# A minibinder against RNA polymerase subunit epsilon

The binder covers a strand surface bearing aromatic and acidic side chains, flanked by an arginine and its adjoining loop, and by a helix that presents a phenylalanine and a tyrosine. This surface belongs to the target, DNA-directed RNA polymerase subunit epsilon from Lactobacillales.

Target sequence: MIYKVYYQETKERNPQRETTQSLYLEAETEVAARTLVEDNTDHNIEFIEPLEGNFLDYEQKNPEYHLTEFNK

Starting binder: SLRRELRRRIREAEELIEELRRLPDEPGSTGERRLLIDFIEELIEEIRRGEYSPEEAISRLKNLIRDAKNAIARIEAVLAQ

Modelled complex:
Amino acid sequence: MIYKVYYQETKERNPQRETTQSLYLEAETEVAARTLVEDNTDHNIEFIEPLEGNFLDYEQKNPEYHLTEFNK
Amino acid sequence: SLRRELRRRIREAEELIEELRRLPDEPGSTGERRLLIDFIEELIEEIRRGEYSPEEAISRLKNLIRDAKNAIARIEAVLAQ
């Protein structure tokens, strides 16, 4: 399953749209996706959701789309 | 005036919050929708507490308004497929 993870690289007192970033990763469950991000980064996770169907297709049309892979 | 423009931008942002809330709660649309609502609400509260000059508040509102409009258009286009 592909998950979209919304995060910030540091904790912000006044987070803004410009400081929220997204990554895409493949995992078997949402819990597994969260664990991968928490084990490999210092990101502050704001939200995780599965990405499939027409919404996945839309995201993949962006030439900057890529799956994040953690090299462990 | 800057104060009149600021009030107009706050009202526009509040209207976009309501539009975002009325969108269907579907996987792939929920994260951006919820985060945009949270960001706009927090910005309005910060503005009301006086945390920004009018110029800075207008600039921040314009950026979030643009992001919200783009997100609504995207979500509506995908849902129409």
């Amino acid at each position: 399953m592909i998950y979209k993870v919304y995060y910030q690289e540091t904790k912000e007192r006044n987070p803004q749209r410009e400081t929220t970033q997204s990554l895409y990763l493949e995992a078997e469950t949402e819990v597994a996706a969260r664990t991968l991000v928490e084990d490999n980064t210092d990101h502050n996770i704001e939200f995780i959701e599965p990405l499939e169907g027409n919404f996945l297709d839309y995201e993949q049309k962006n030439p900057e789309y890529h799956l994040t892979e953690f090299n462990k | 005036s800057l104060r009149r423009e600021l009030r107009r931008r706050i009202r526009e942002a509040e209207e976009l919050i309501e539009e975002l809330r009325r969108l269907p709660d579907e996987p792939g649309s929920t994260g951006e929708r919820r985060l945009l609502i949270d960001f706009i609400e927090e910005l309005i509260e910060e503005i009301r507490r006086g945390e920004y000059s009018p110029e800075e508040a207008i600039s921040r509102l314009k950026n979030l308004i643009r992001d919200a409009k783009n997100a609504i258009a995207r979500i509506e286009a995908v849902l129409a497929q």

All structures and binding effects here, however believable, are computed rather than measured.

The binder's loop and the start of helix 2 make backbone hydrogen bonds to target E49. Helix 2 continues across target F47, Y6 and E46 toward R17, while helix 3 meets target R17, N54, F55 and Y58. Each candidate is made from, and compared with, the template, meaning the best design so far.

## The F55 patch and the loop at E49

The edit I75V reduces predicted binding. Binder I75, in helix 3, rests against target F55, and the valine candidate cannot be placed with confidence. Valine is one carbon smaller and may fall short of the ring.

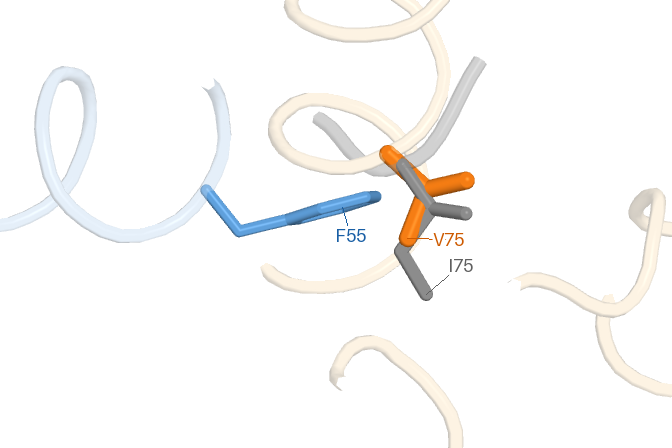
I75V beside target F55, with the old side chain gray, the new one orange and the target blue. Each close-up shows one of several predicted models, with close polar atoms joined by dashes; some don't hold up in repeat predictions, and the text doesn't count them.

Together, G28Y and T30G are strongly disfavored by the calculation. Both template residues make backbone hydrogen bonds to target E49, and T30 also touches target F47. No reliable complex emerges. Tyrosine could crowd the loop, while glycine could loosen the start of helix 2.

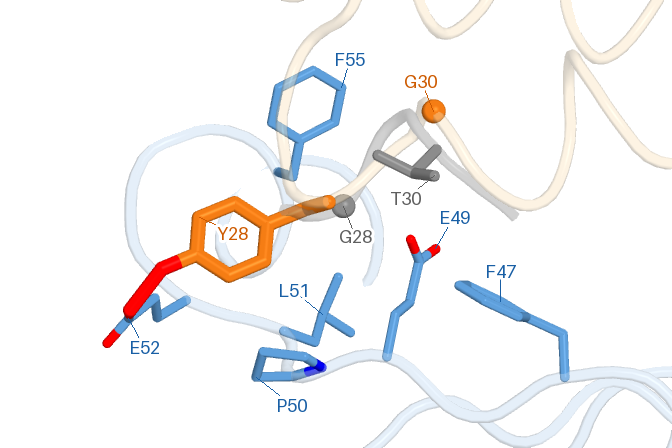
G28Y and T30G near target F47, E49 and P50.

G28Y alone also has a large negative predicted effect, again without a dependable binding mode. The tyrosine is thus enough to do harm with T30 intact. The approach to target E49 may need glycine's small size or its unusual backbone angles.

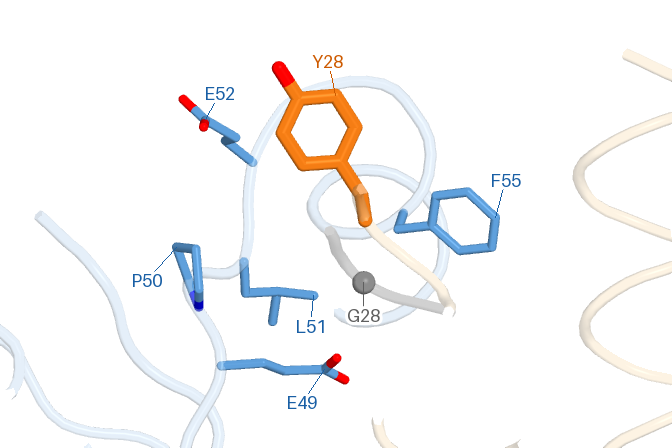
G28Y near target E49, P50 and F55.

The candidate with G28N and E42M underperforms in silico. Binder E42, in helix 2, only grazes target N14, which makes the glycine at target E49 the likelier source of the loss. The edits are not separated, however, and the new placement is uncertain.

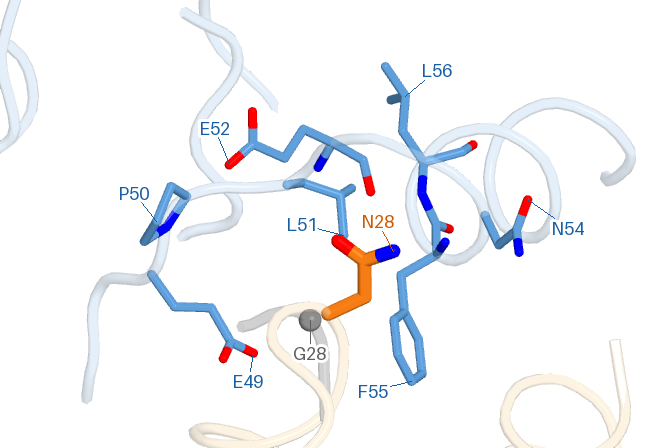
G28N overlaid on the template's pose, near target E49, P50 and F55.

With S29I and E32F, predicted binding is sharply reduced. Early in helix 2, binder S29 touches target F55 and binder E32 makes a backbone hydrogen bond to target Y6. The new contacts are unresolved, but bulky hydrophobic groups may fit poorly in this closely held turn.

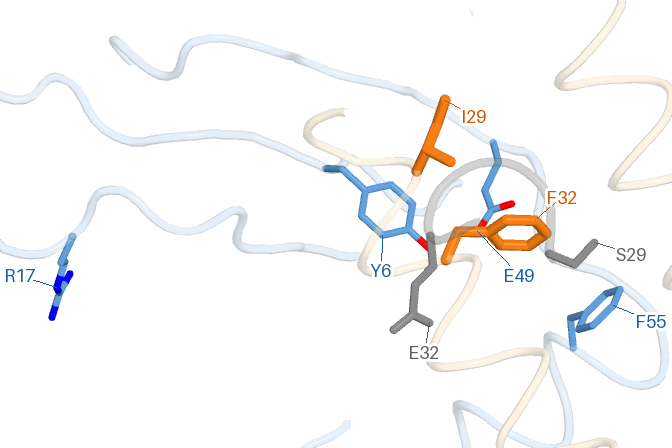
S29I and E32F with target Y6, R17, E49 and F55.

## The helix faces and their lead-in loop

The pair R60Y and V78Y underperforms badly in silico. In helix 3, R60 merely brushes target Q16, whereas V78 nestles among target N54, F55 and Y58. Tyrosine may be too large for that niche, though there is no trustworthy model to confirm it.

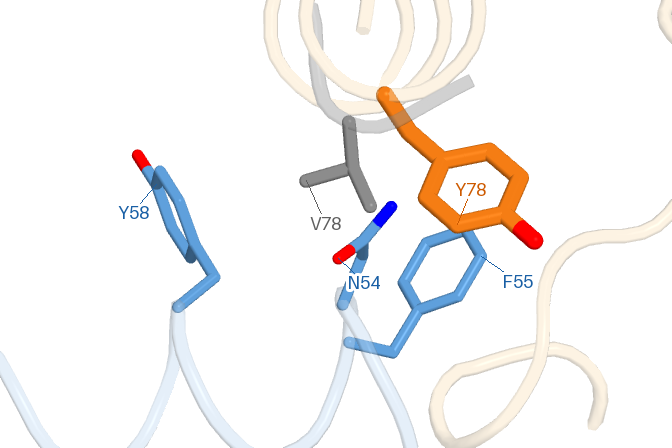
V78Y overlaid on the template's pose, among target N54, F55 and Y58.

For L35K with R74K, the predicted effect is strongly negative. Binder L35 covers target Y6 and E46, and binder R74 leans on target Y58. The candidate finds no settled position. Burying a charge at 35 may cost more than the nearby glutamate repays, although R74K could also contribute.

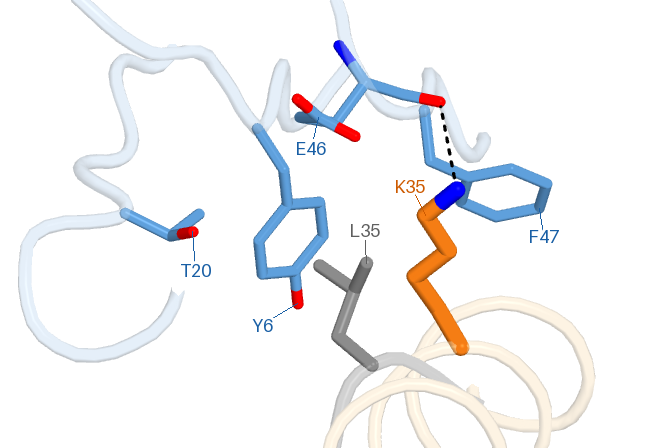
L35K near target Y6, E46 and F47.

Combining G28L and I75M greatly reduces predicted binding and leaves the docking uncertain. The edits alter the glycine bonded to target E49 and the isoleucine against target F55. Both positions have already proved sensitive, so either edit could be responsible.

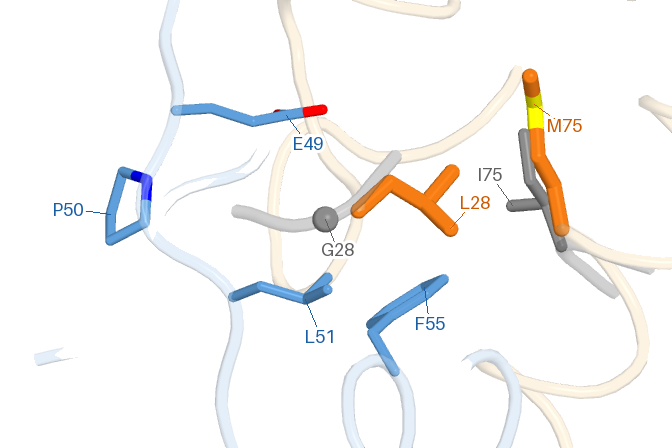
G28L and I75M overlaid on the template's pose, near target E49 and F55.

F39L is heavily disfavored by the calculation. The template's ring, on helix 2, lies against target P15, Q16, R17 and T20. Leucine yields no convincing complex. It remains hydrophobic but probably lacks the broad, flat face needed to span these residues.

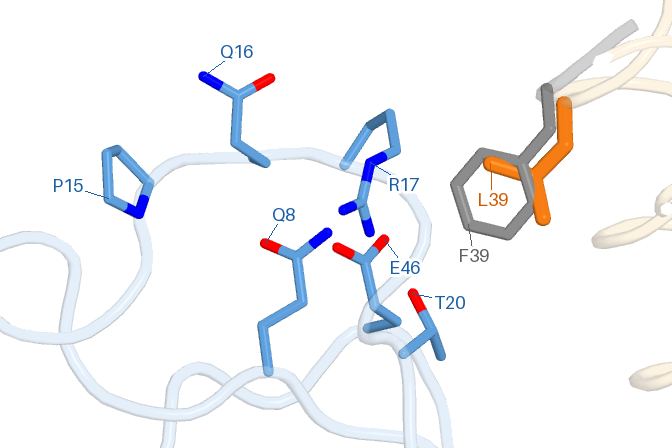
F39L beside target P15, Q16, R17 and T20.

L35H has a large negative predicted effect. The leucine over target Y6 and E46 becomes a polar ring whose contacts cannot be assigned. Along with the lysine candidate, this suggests that the site prefers a nonpolar side chain.

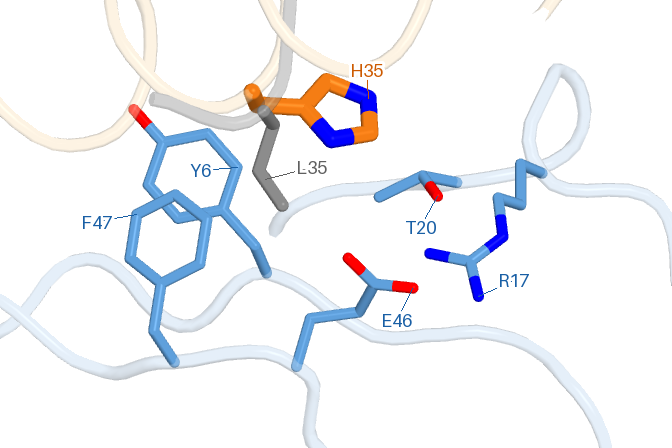
L35H near target Y6, E46 and F47.

With G28V, predicted binding is again much reduced. The model no longer places the loop reliably at target E49. Even a compact side chain fares poorly, supporting the inference that this turn needs the space or flexibility of glycine.

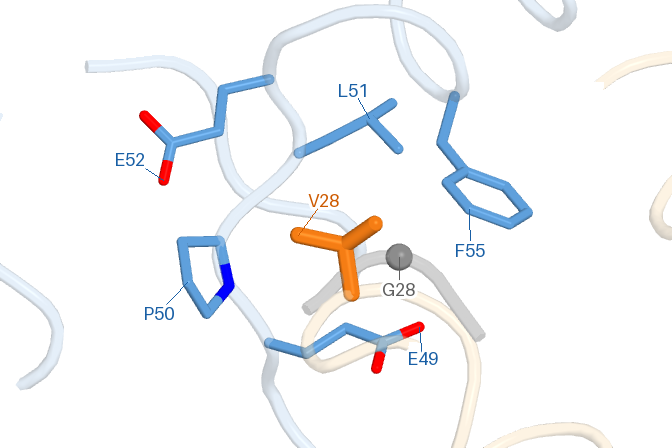
G28V near target E49, P50 and E52.

The predicted effect of T30V with F39Y is positive, and this candidate becomes the template. V30 keeps threonine's contact with target F47 and the backbone bond to target E49, so that hydroxyl appears dispensable. Y39 still lies against target Q16 and R17, loses the contact with P15, and now hydrogen-bonds to target T20 and E46. Binder E26 also gains a contact with target F55. Adding polar bonds while keeping a ring plausibly helps, but neither edit is tested alone.

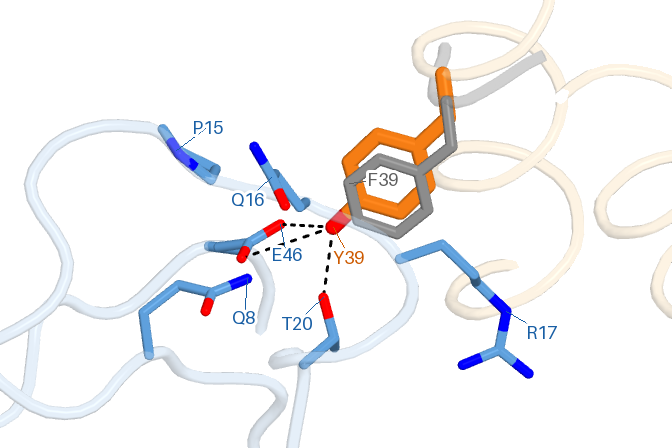
F39Y with target Q16, R17, T20 and E46.

## Around target R17 and E49

E32R with L79K is strongly disfavored by the calculation. In this template, E32 forms a salt bridge with target R17 as well as its backbone bond to target Y6, and L79 touches target F55. The candidate's arrangement is unresolved. Arginine could repel R17, and lysine would bring charge to a hydrophobic contact.

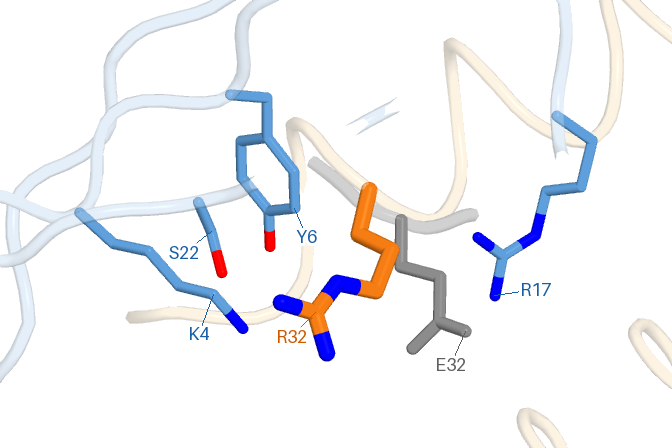
E32R overlaid on the template's pose, near target Y6 and R17.

The candidate carrying P27S and G31K underperforms by a wide margin in silico. The binder's loop proline sits against target P50 and E52, while G31 makes a backbone hydrogen bond to target E49. With no credible complex, the contacts cannot apportion the loss.

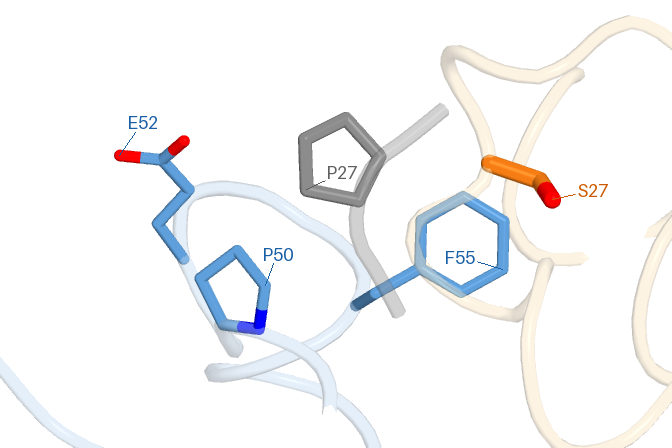
P27S overlaid on the template's pose, near target P50, E52 and F55.

G31K by itself greatly reduces predicted binding and likewise leaves the placement in doubt. Lysine might seem a natural partner for target E49, but the existing bond uses the backbone. A long side chain probably keeps helix 2 from approaching the strands closely.

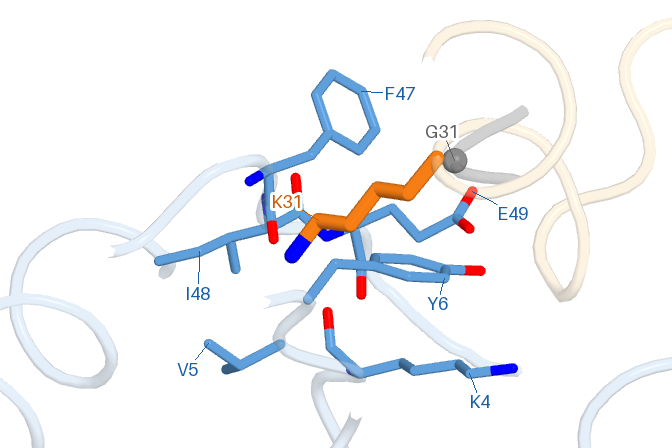
G31K overlaid on the template's pose, near target Y6, F47 and E49.

## The aromatic surfaces and their borders

With R74M and L79M, predicted binding is improved, and both edits enter the template. In helix 3, M74 keeps the contact with target Y58 and M79 the contact with target F55. Flexible, nonpolar methionines may mold well to these rings. Elsewhere, binder S29 gains a backbone bond to target E49, and binder Y39 gains a hydrogen bond to target Q8 and a contact with P15. The share due to each edit is unknown.

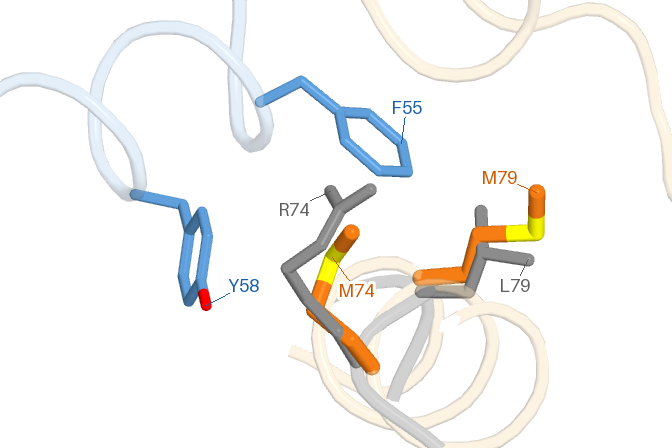
R74M and L79M against target F55 and Y58.

L35I far outperforms the template in silico and is carried forward. Isoleucine retains leucine's contacts with target Y6 and E46 and adds F47, while binder Y39 now also rests against target E46. The two side chains are equal in size and both nonpolar, so the gain probably comes from shape, with a branch nearer the backbone fitting the strand surface better.

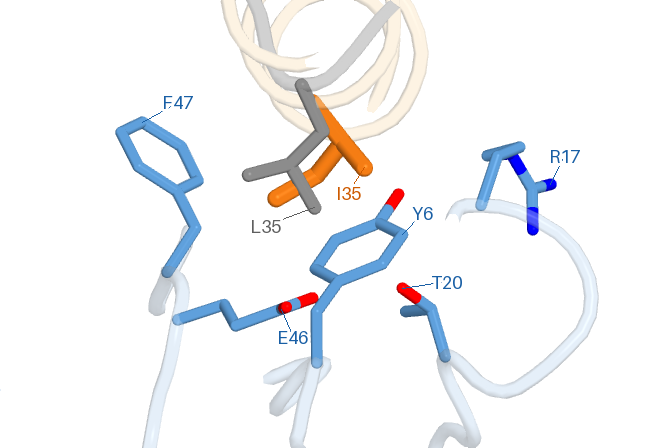
L35I against target Y6, E46 and F47.

P27S on its own has a strongly negative predicted effect. Serine preserves the contacts with target P50 and E52 and even adds a hydrogen bond to E52, so the contacts do not explain the loss. Proline's rigidity may help hold the loop in shape.

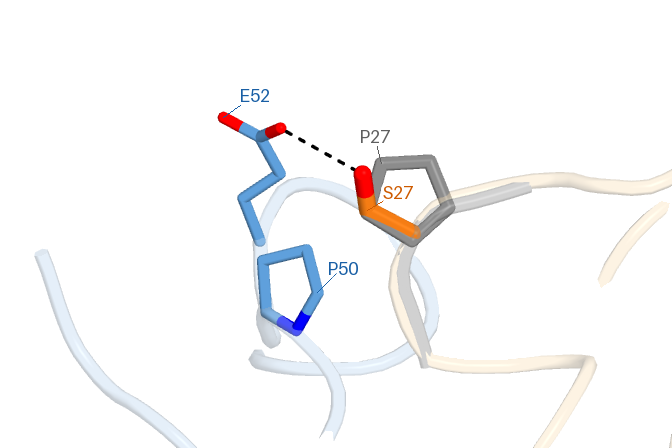
P27S beside target P50 and E52.

Y39L with Q81S is heavily disfavored by the calculation. Binder Y39 hydrogen-bonds to target Q8 and E46 and lies against P15, Q16, R17 and E46, whereas leucine only skims R17. At the binder's C-terminus, S81 trades faint contacts with target N54 and K61 for a backbone bond to N54. Binder I35 gains target T20, but binder P27 loses target E52, and binder E32 and L36 lose their salt bridge and packing, respectively, with target R17. Given the F39L result, the missing ring is the likelier cause.

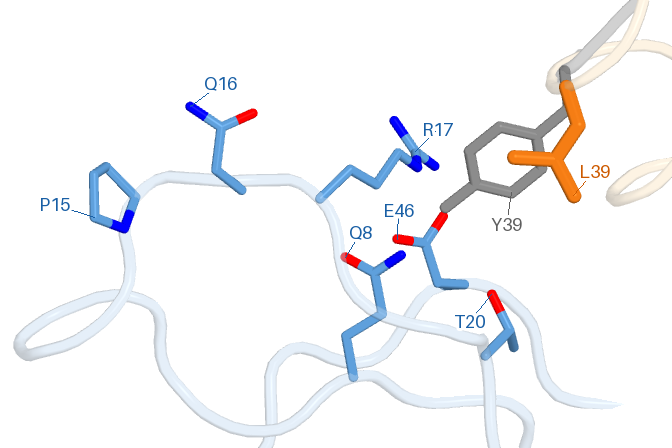
Y39L with target Q8, P15, Q16, R17 and E46.

## The whole interface

The best design carries T30V, L35I, F39Y, R74M and L79M. It far outperforms the starting binder in silico, and its interface is modelled with confidence.

Final binder: SLRRELRRRIREAEELIEELRRLPDEPGSVGERRILIDYIEELIEEIRRGEYSPEEAISRLKNLIRDAKNAIAMIEAVMAQ

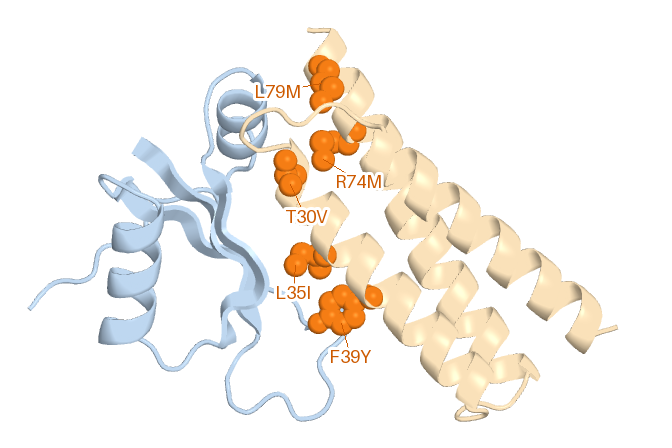
The final complex, with the target pale blue, the binder pale orange and the side chains changed from the start as orange spheres.

The predictions favor a binder whose residues 28 to 31 make backbone hydrogen bonds to target E49, with glycine at 28 and 31 and proline at 27. Along helix 2, they favor isoleucine at 35 over target Y6, E46 and F47, and an aromatic ring at 39. Tyrosine there, introduced alongside V30, reaches target Q8 and E46. Binder E32 supplies an acidic partner for target R17.

On helix 3, the favored design covers target F55 and Y58 with the nonpolar M74, I75, V78 and M79, the methionines being supported only as a pair.

The calculations argue against side chains at binder positions 28 and 31, serine at 27, histidine at 35, leucine at 39 and valine at 75. Less certainly, because the evidence comes from paired edits, they also disfavor bulk at 29 and 78, an aromatic or basic residue at 32, and lysine at 35 or 79.